Side-chain chemistry at the interface between a minibinder and a thioredoxin

A binder for this site on thioredoxin from a Candidatus Saccharibacteria bacterium had to suit two kinds of chemistry at once. A helix exposed methionine, alanine, leucine and tyrosine side chains, which are favorably shielded from water. Close beside them lay charged residues and a polar loop, whose groups are costly to bury without partners.

The target sequence was: MKLVILYRPLSEHGSKTEEFMREYRRIYPESKIEVIEIDTREGMAMASLYDVVQYPAILALRTDGSVADIWQGDNFPLMQEVLATTRT

The starting design, a minibinder of 76 residues, was: SPEERRARVEAAVEAIRGPMQEAEERRERAGGGSEEEEEAFLEFMAAFPAIVREAKRRLDSEQLQEFRARVLELMQ

The predicted pose of the binder on its target:
């Protein structure tokens, strides 16, 4: 399981996304977390492949690339929700 | 058949690789300036969602996961 975060750093959601990432890494220092800027080739491809239409977006992906969960837009998940998903 | 399943995934990946290579060749002909690089990239990315939508229509869930992995590798 890995966490993929799609966001735009200098945007209205940037600071909150970065605070979330810092807290997640603090709780799970050994975790796989991938941070992708939306306005890159990889970011645009990821959004299209996984039907992401709102930012920020947090994807919990299994090792085969299937989606365990997606959170996108203003409904920023609680850390507990994300941790419950990524432990499986 | 296993051959048909592999061929379907390969065809879907080629539907991305072909236009991507064409955009890269266009950039190279233009001399590689940042403005032309941006235009070629944006034209390719504009076509990308339609190609992905077609792949989703044709592929089952296991094939789609392989397609996603292959395409993300191309984008690295």
């Amino acid at each position: 399981m890995k966490l993929v975060i799609l966001y735009r750093p200098l945007s209205e959601h940037g600071s909150k996304t970065e605070e979330f990432m810092r807290e997640y890494r603090r709780i799970y220092p050994e975790s796989k977390i991938e941070v992708i800027e939306i306005d890159t080739r990889e970011g645009m491809a990821m959004a299209s492949l996984y039907d992401v239409v709102q930012y920020p977006a947090i994807l919990a992906l299994r090792t085969d690339g299937s989606v365990a969960d997606i959170w996108q837009g203003d409904n920023f998940p609680l850390m507990q929700e994300v941790l419950a998903t990524t432990r499986t | 058949s296993p051959e048909e399943r592999r061929a379907r995934v390969e065809a879907a990946v080629e539907a991305i690789r072909g236009p991507m290579q064409e955009a890269e060749e266009r950039r190279e002909r233009a001399g590689g300036g940042s403005e032309e690089e941006e235009e070629a990239f944006l034209e390719f990315m504009a076509a990308f969602p339609a190609i992905v939508r077609e792949a989703k229509r044709r592929l089952d869930s296991e094939q789609l996961q392989e397609f996603r992995a292959r395409v993300l590798e191309l984008m690295q």

Its second and third helices formed the interface. Binder residues Phe48, Val52, Phe67, Arg68, Val71 and Leu72 surrounded target Leu49, and binder Lys56 paired with target Asp51. At the binder's C terminus, the backbone of Met75 and Gln76 made hydrogen bonds to target Arg41.

Each trial placed substitutions in the best binder so far, called the parent. All structures and outcomes were computed, and none was tested by experiment.

In the first trial, Phe41Trp/Leu72Val gave a binder predicted to be far looser than the parent. In the second helix, Phe41 had lain against target Arg41 and Met44, whereas tryptophan met only Arg41. In the third, valine scarcely reached target Met46 and Leu49, which the longer leucine had covered. Binder Arg68 gained a salt bridge to target Asp51, but the terminal residue lost its hydrogen bond. Thinner nonpolar packing was a plausible cause, though neither substitution could be blamed alone.

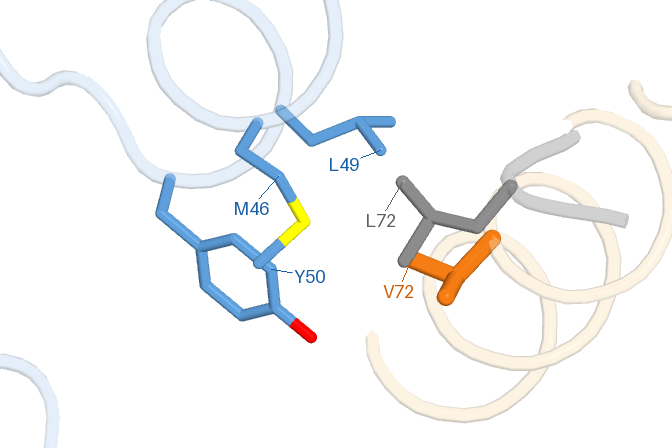
Leu72Val is shown with the old side chain in gray, the new one in orange, and target Met46, Leu49 and Tyr50 in blue. In every panel, a dashed line is a polar contact in that particular model; some don't hold up in repeat predictions, and the text doesn't count them.

The Met45Trp substitution was predicted to hurt binding. Methionine in the second helix had rested on target Met44, but the indole lay against target Arg41. Binder Phe41 also left Met44, and binder Met75 lost both its packing and its hydrogen bond with Arg41. In this setting, the large ring appeared to find room at its neighbors' expense.

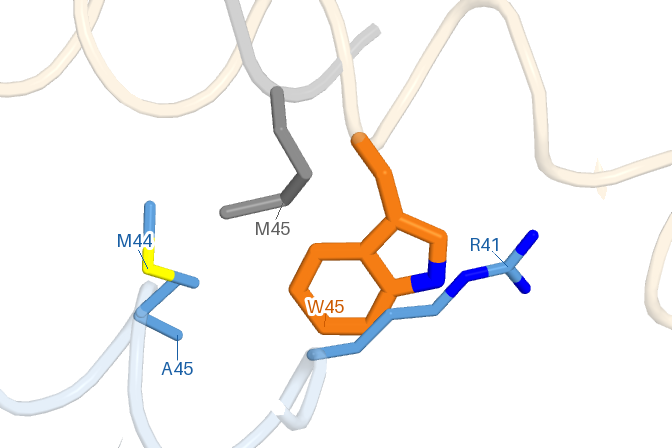
Met45Trp is shown with target Arg41, Met44 and Ala45.

Gln65Leu/Val71Phe, both in the third helix, left the modelled hold on the target much looser. Leucine touched target Ser66 as glutamine had, and phenylalanine reached target Ala45 as well as Leu49. The second helix, however, gave up contacts with target Met44, Ser48 and Leu49 for others with Thr40 and Arg41, and binder Arg27 approached the like charge of that arginine. This suggested a less favorable seating of the binder.

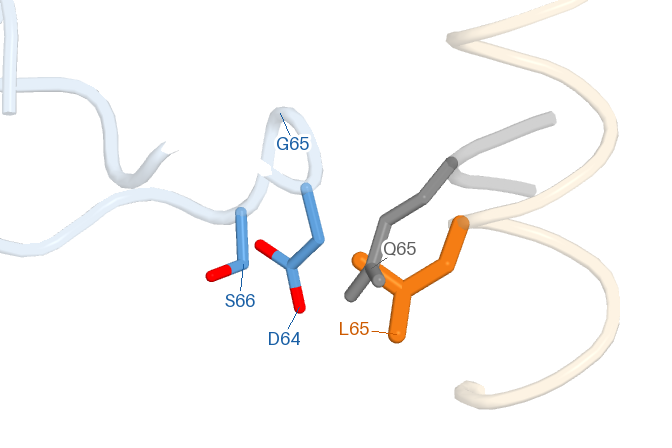
Gln65Leu is shown with target Asp64, Gly65 and Ser66.

With Arg68Glu/Met75Gln, binding was expected to be far weaker than the parent's. The variant could not be placed reliably, so only the old contacts offered clues. Arg68 had packed against target Leu49 and Tyr50 and hydrogen-bonded to the Leu49 backbone, while Met75 had lain on target Arg41 and Ala45. Glutamate cannot donate such a bond, and glutamine is more polar than methionine, so either change to the third helix could have been responsible.

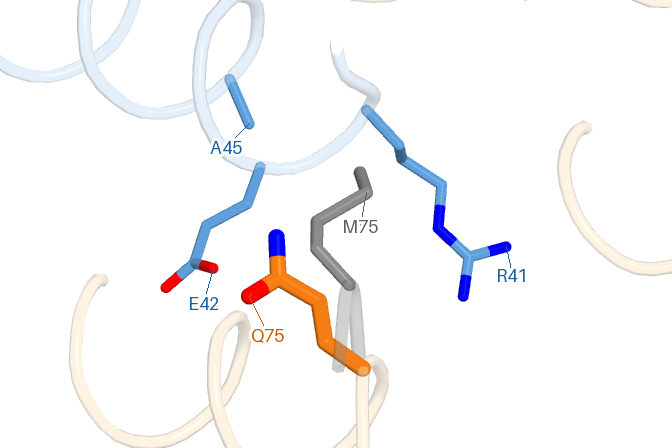
Met75Gln is shown, laid onto the parent's pose, with target Arg41, Glu42 and Ala45.

The Phe41Tyr/Gln65Met pair impaired predicted binding. Like tryptophan before it, tyrosine retained target Arg41 and lost Met44, and binder Gln76 again lost its backbone hydrogen bond. Methionine preserved the contact with target Ser66. The repeated pattern hinted that enlarging the ring at binder position 41 was unhelpful, although a second substitution was present both times.

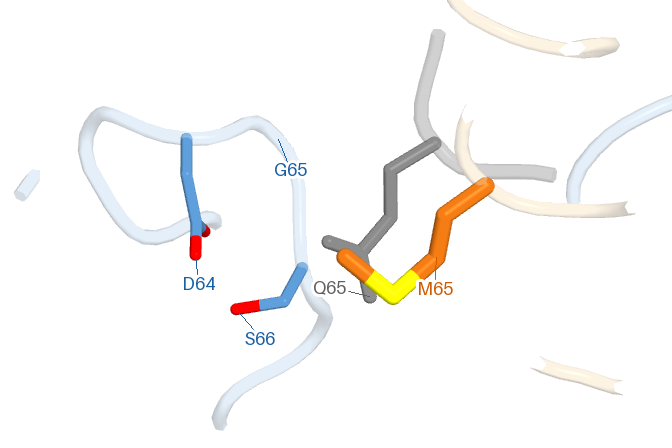
Gln65Met is shown with target Asp64, Gly65 and Ser66.

Met45Leu/Leu74Ser greatly loosened the computed hold. Leucine still met target Met44, and binder position 74 had no lasting target contact before or after. Elsewhere, target Arg41 lost both hydrogen bonds to the binder's C terminus and its packing with Met75, instead pairing with binder Glu24 near the positive Arg27. Serine, a poor helix former, may have unsettled the end of the third helix, but its effect was not isolated.

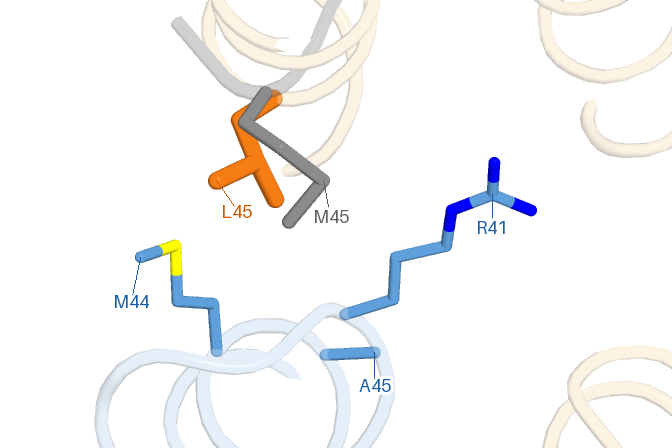
Met45Leu is shown with target Arg41, Met44 and Ala45.

Lys56Tyr/Arg68Asn was predicted to bind far more loosely than the parent, and no dependable arrangement of the complex emerged. Tyrosine removed the charge that had paired with target Asp51, while asparagine was probably too short to reproduce arginine's contacts with target Leu49 and Tyr50. Both variants lacking binder Arg68 had thus lost a defined pose, which implicated that residue without proving its role.

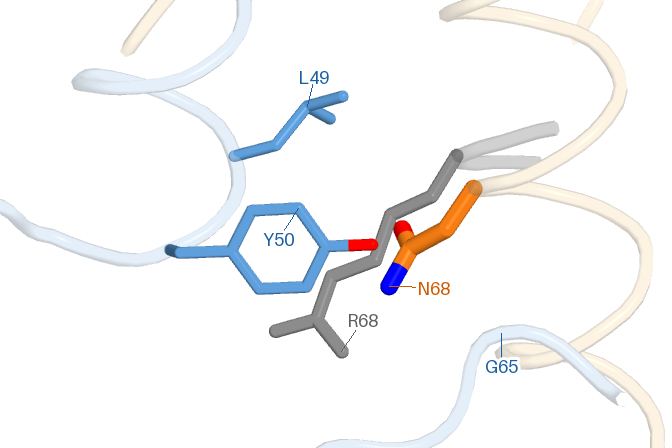
Arg68Asn is shown with target Leu49, Tyr50 and Gly65.

The Pro49Lys/Gln65Met combination severely harmed predicted binding, again leaving the binder's placement uncertain. Pro49 had only grazed target Ser48, and Gln65 had rested on target Ser66, so the contacts explained little. Because Gln65Met had allowed a pose earlier, suspicion fell on the loss of proline, whose ring may have shaped the second helix.

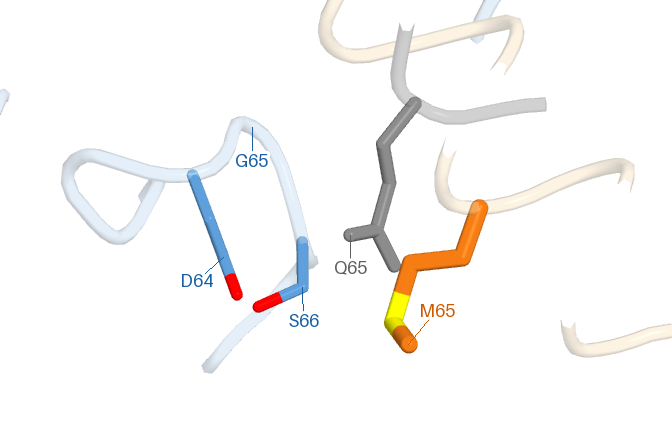
Gln65Met is shown beside target Asp64, Gly65 and Ser66.

Gln65Ala left the predicted grip looser. Where glutamine had packed against target Ser66, the methyl group only brushed the loop from Asp64 to Ser66. Both terminal hydrogen bonds to target Arg41 also disappeared, suggesting that support at this loop helped position the whole third helix. The starting design remained the parent.

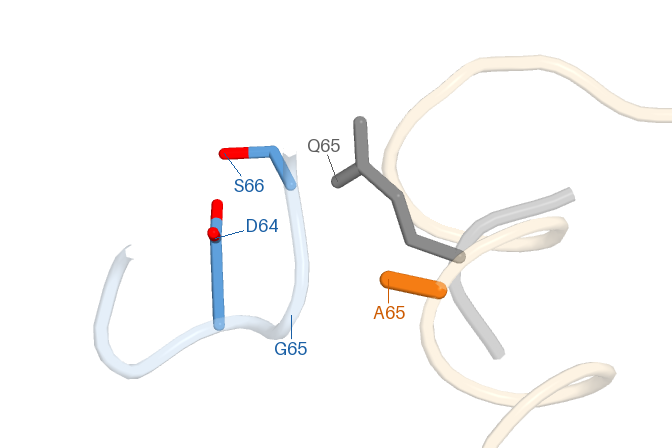
Gln65Ala is shown with target Asp64, Gly65 and Ser66.

Met45Trp/Ala69Leu gave a binder expected to be tighter than the parent. Ala69, in the third helix, had made no persistent contact, but leucine reached target Asp64 and Gly65, where glycine's lack of a side chain can allow close packing against the backbone. Tryptophan now spanned target Arg41, Met44 and Ala45. Binder Met75 added target Glu42, while binder Phe41 released Arg41. Since Met45Trp alone had been unfavorable, Leu69 made the difference, perhaps by steadying a pose that accommodated the indole. Whether tryptophan itself contributed remained unknown, and both substitutions were carried forward in the new parent.

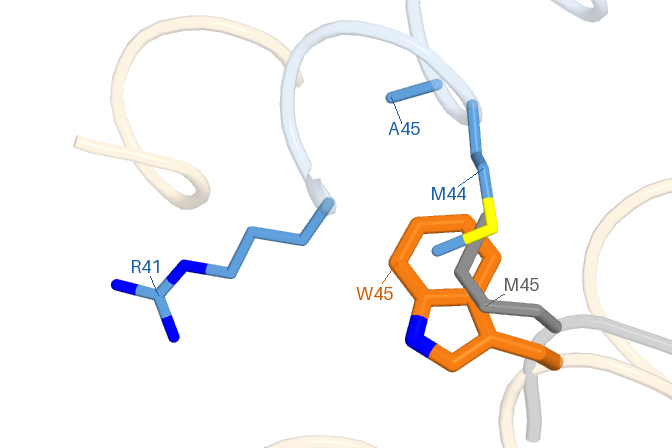
Met45Trp is shown beside target Arg41, Met44 and Ala45.

The Pro49Met/Leu69Ala pair was computed to weaken binding sharply. Alanine gave up the packing on the target loop, keeping only a glancing contact with Asp64, and methionine, like proline, hardly met target Ser48. Binder Trp45 shifted from target Arg41 and Ala45 toward Ser48, and binder Arg27 again neared Arg41. This agreed with a supporting role for Leu69, although replacing proline may have added to the loss.

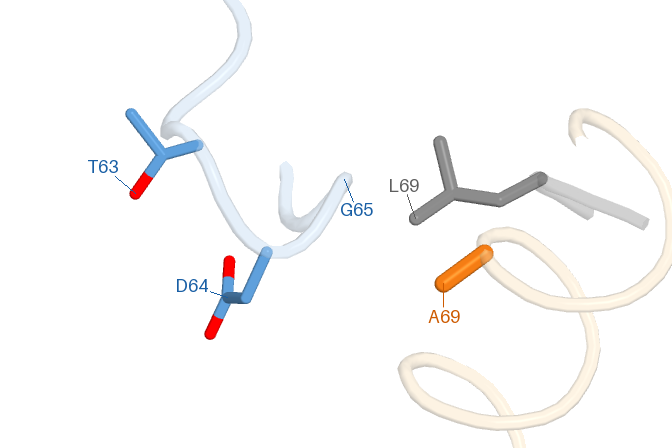
Leu69Ala is shown with target Thr63, Asp64 and Gly65.

Gln65Asn tightened the modelled hold. Asparagine, one methylene shorter than glutamine, kept the contact with target Ser66 and added one with target Gly65, with no changes elsewhere. The compact amide probably fitted the loop more closely while still suiting its polar surroundings. Asn65 joined Trp45 and Leu69 in the parent.

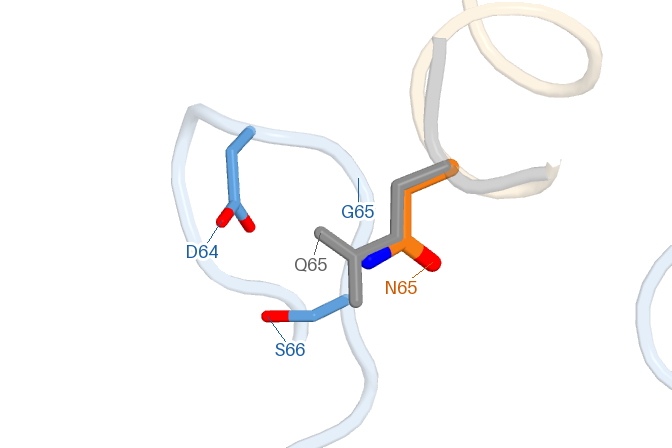
Gln65Asn is shown with target Asp64, Gly65 and Ser66.

Asn65Leu produced a binder predicted to be far looser than this parent. Leucine retained target Ser66 but lost target Gly65. Because the two side chains branch at the same atom and have similar reach, the result suggested that the flat, polar amide mattered as well as the length. The loop that accepted leucine from binder position 69 did not favor it from position 65.

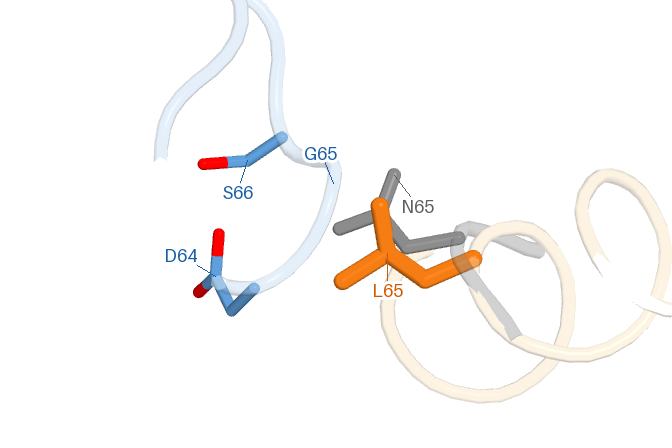
Asn65Leu is shown with target Asp64, Gly65 and Ser66.

The Gln76Glu substitution was about neutral for predicted binding and was not retained. The terminal residue kept its backbone hydrogen bond to target Arg41. Although a carboxylate can pair with arginine, the new side chain formed no salt bridge.

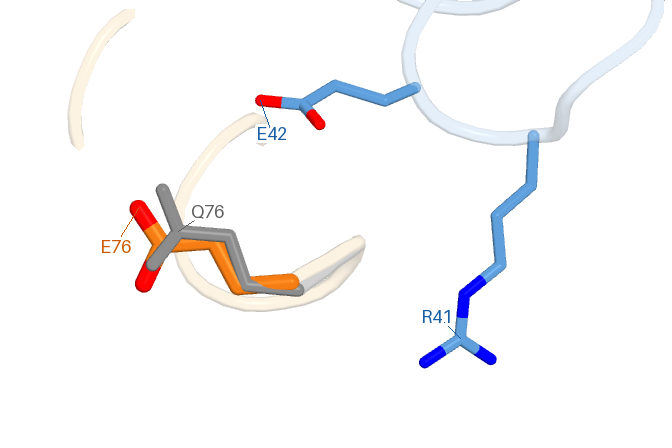
Gln76Glu is shown with target Arg41 and Glu42.

Gln76Ser left the computed hold much as it was, and the parent was kept. The hydrogen bond to target Arg41 survived the shortening of the side chain, consistent with an interaction made through the main chain.

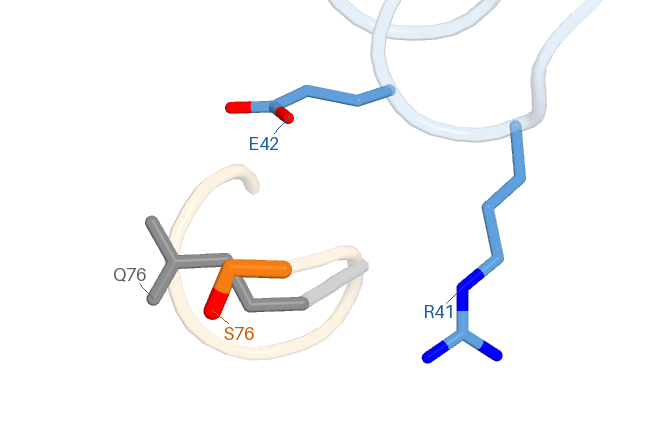
Gln76Ser is shown with target Arg41 and Glu42.

With Gln76Leu, binding was expected to be much looser than the parent's. Leucine settled against target Glu34 and gave up the backbone bond to Arg41. Binder Met75 also lost its bond and packing with that arginine, and binder Leu72 left target Leu49. A new salt bridge from binder Arg68 to target Asp51 did not compensate. The nonpolar side chain seemed to draw the terminus away from a position that polar residues had tolerated.

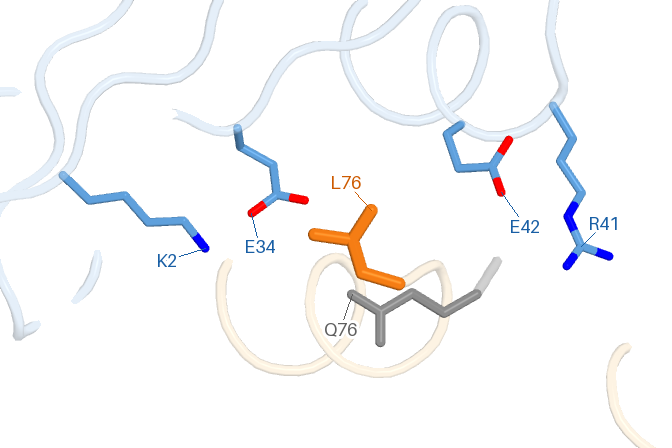
Gln76Leu is shown with target Lys2, Glu34, Arg41 and Glu42.

The Phe48Val/Leu74Asp pair strongly reduced predicted binding. In the second helix, phenylalanine had covered target Ala45 and Ser48, whereas valine reached only Ser48. Aspartate lost the faint contact that Leu74 made with target Arg41 in this parent. That arginine exchanged binder Trp45 for Phe41 and Glu24, with Arg27 close by, while binder Lys56 lost a hydrogen bond to the backbone of target Ser48. Reduced central packing, a disturbed third helix, or both could have explained the result.

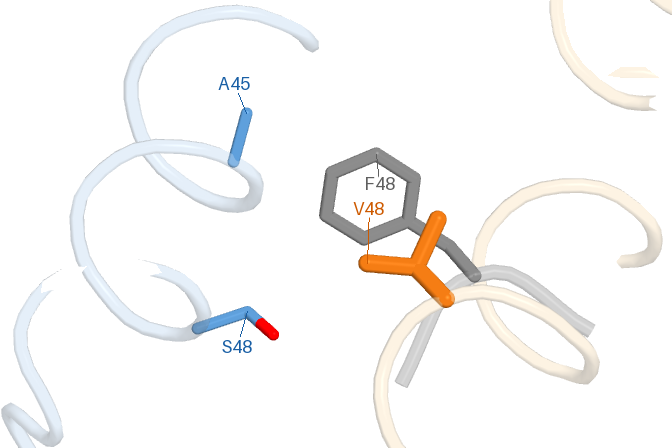
Phe48Val is shown with target Ala45 and Ser48.

The best design overall carried Met45Trp/Gln65Asn/Ala69Leu. Its interface was modelled with confidence, and it was predicted to bind far better than the starting design.

Its sequence was: SPEERRARVEAAVEAIRGPMQEAEERRERAGGGSEEEEEAFLEFWAAFPAIVREAKRRLDSEQLNEFRLRVLELMQ

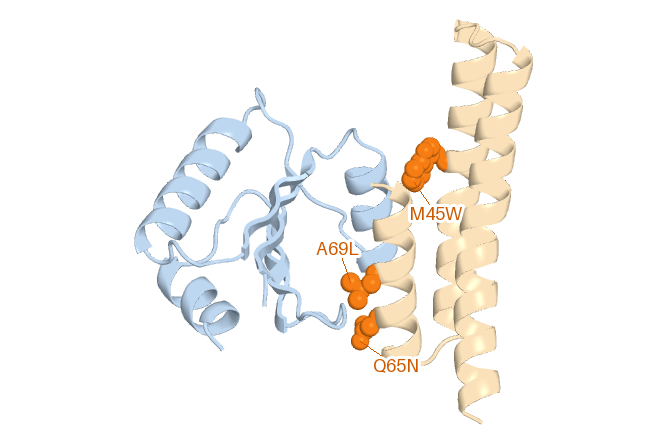
The whole final complex is shown with the target in pale blue, the binder in pale orange, and the side chains that differ from the start as orange spheres.

Taken together, the predictions favored a nonpolar center with polar attachments at its edges. Binder Val52, Phe67, Val71 and Leu72 enclosed target Leu49, while the large hydrophobic side chains of binder Phe41, Trp45, Phe48 and Met75 covered the target helix from Arg41 to Ser48. Long, positive side chains served at binder positions 56 and 68, with lysine pairing with target Asp51 and both bonding to the target backbone. The clearest gains came against the target loop from Asp64 to Ser66, which favored a short amide at binder position 65 and leucine at 69. A polar residue at binder position 76 preserved the terminal backbone bonds to target Arg41.

The predictions disfavored leucine at binder positions 65 and 76, alanine at 65, and Trp45 without Leu69. Less certainly, because the substitutions came in pairs, they argued against enlarging binder Phe41 or Val71, shortening Phe48 or Leu72, and replacing Pro49, Lys56, Arg68, Leu74 or Met75. New salt bridges did not rescue any variant that had lost packing or backbone hydrogen bonds, and the favored designs extended contact along the loop while keeping the target helix covered.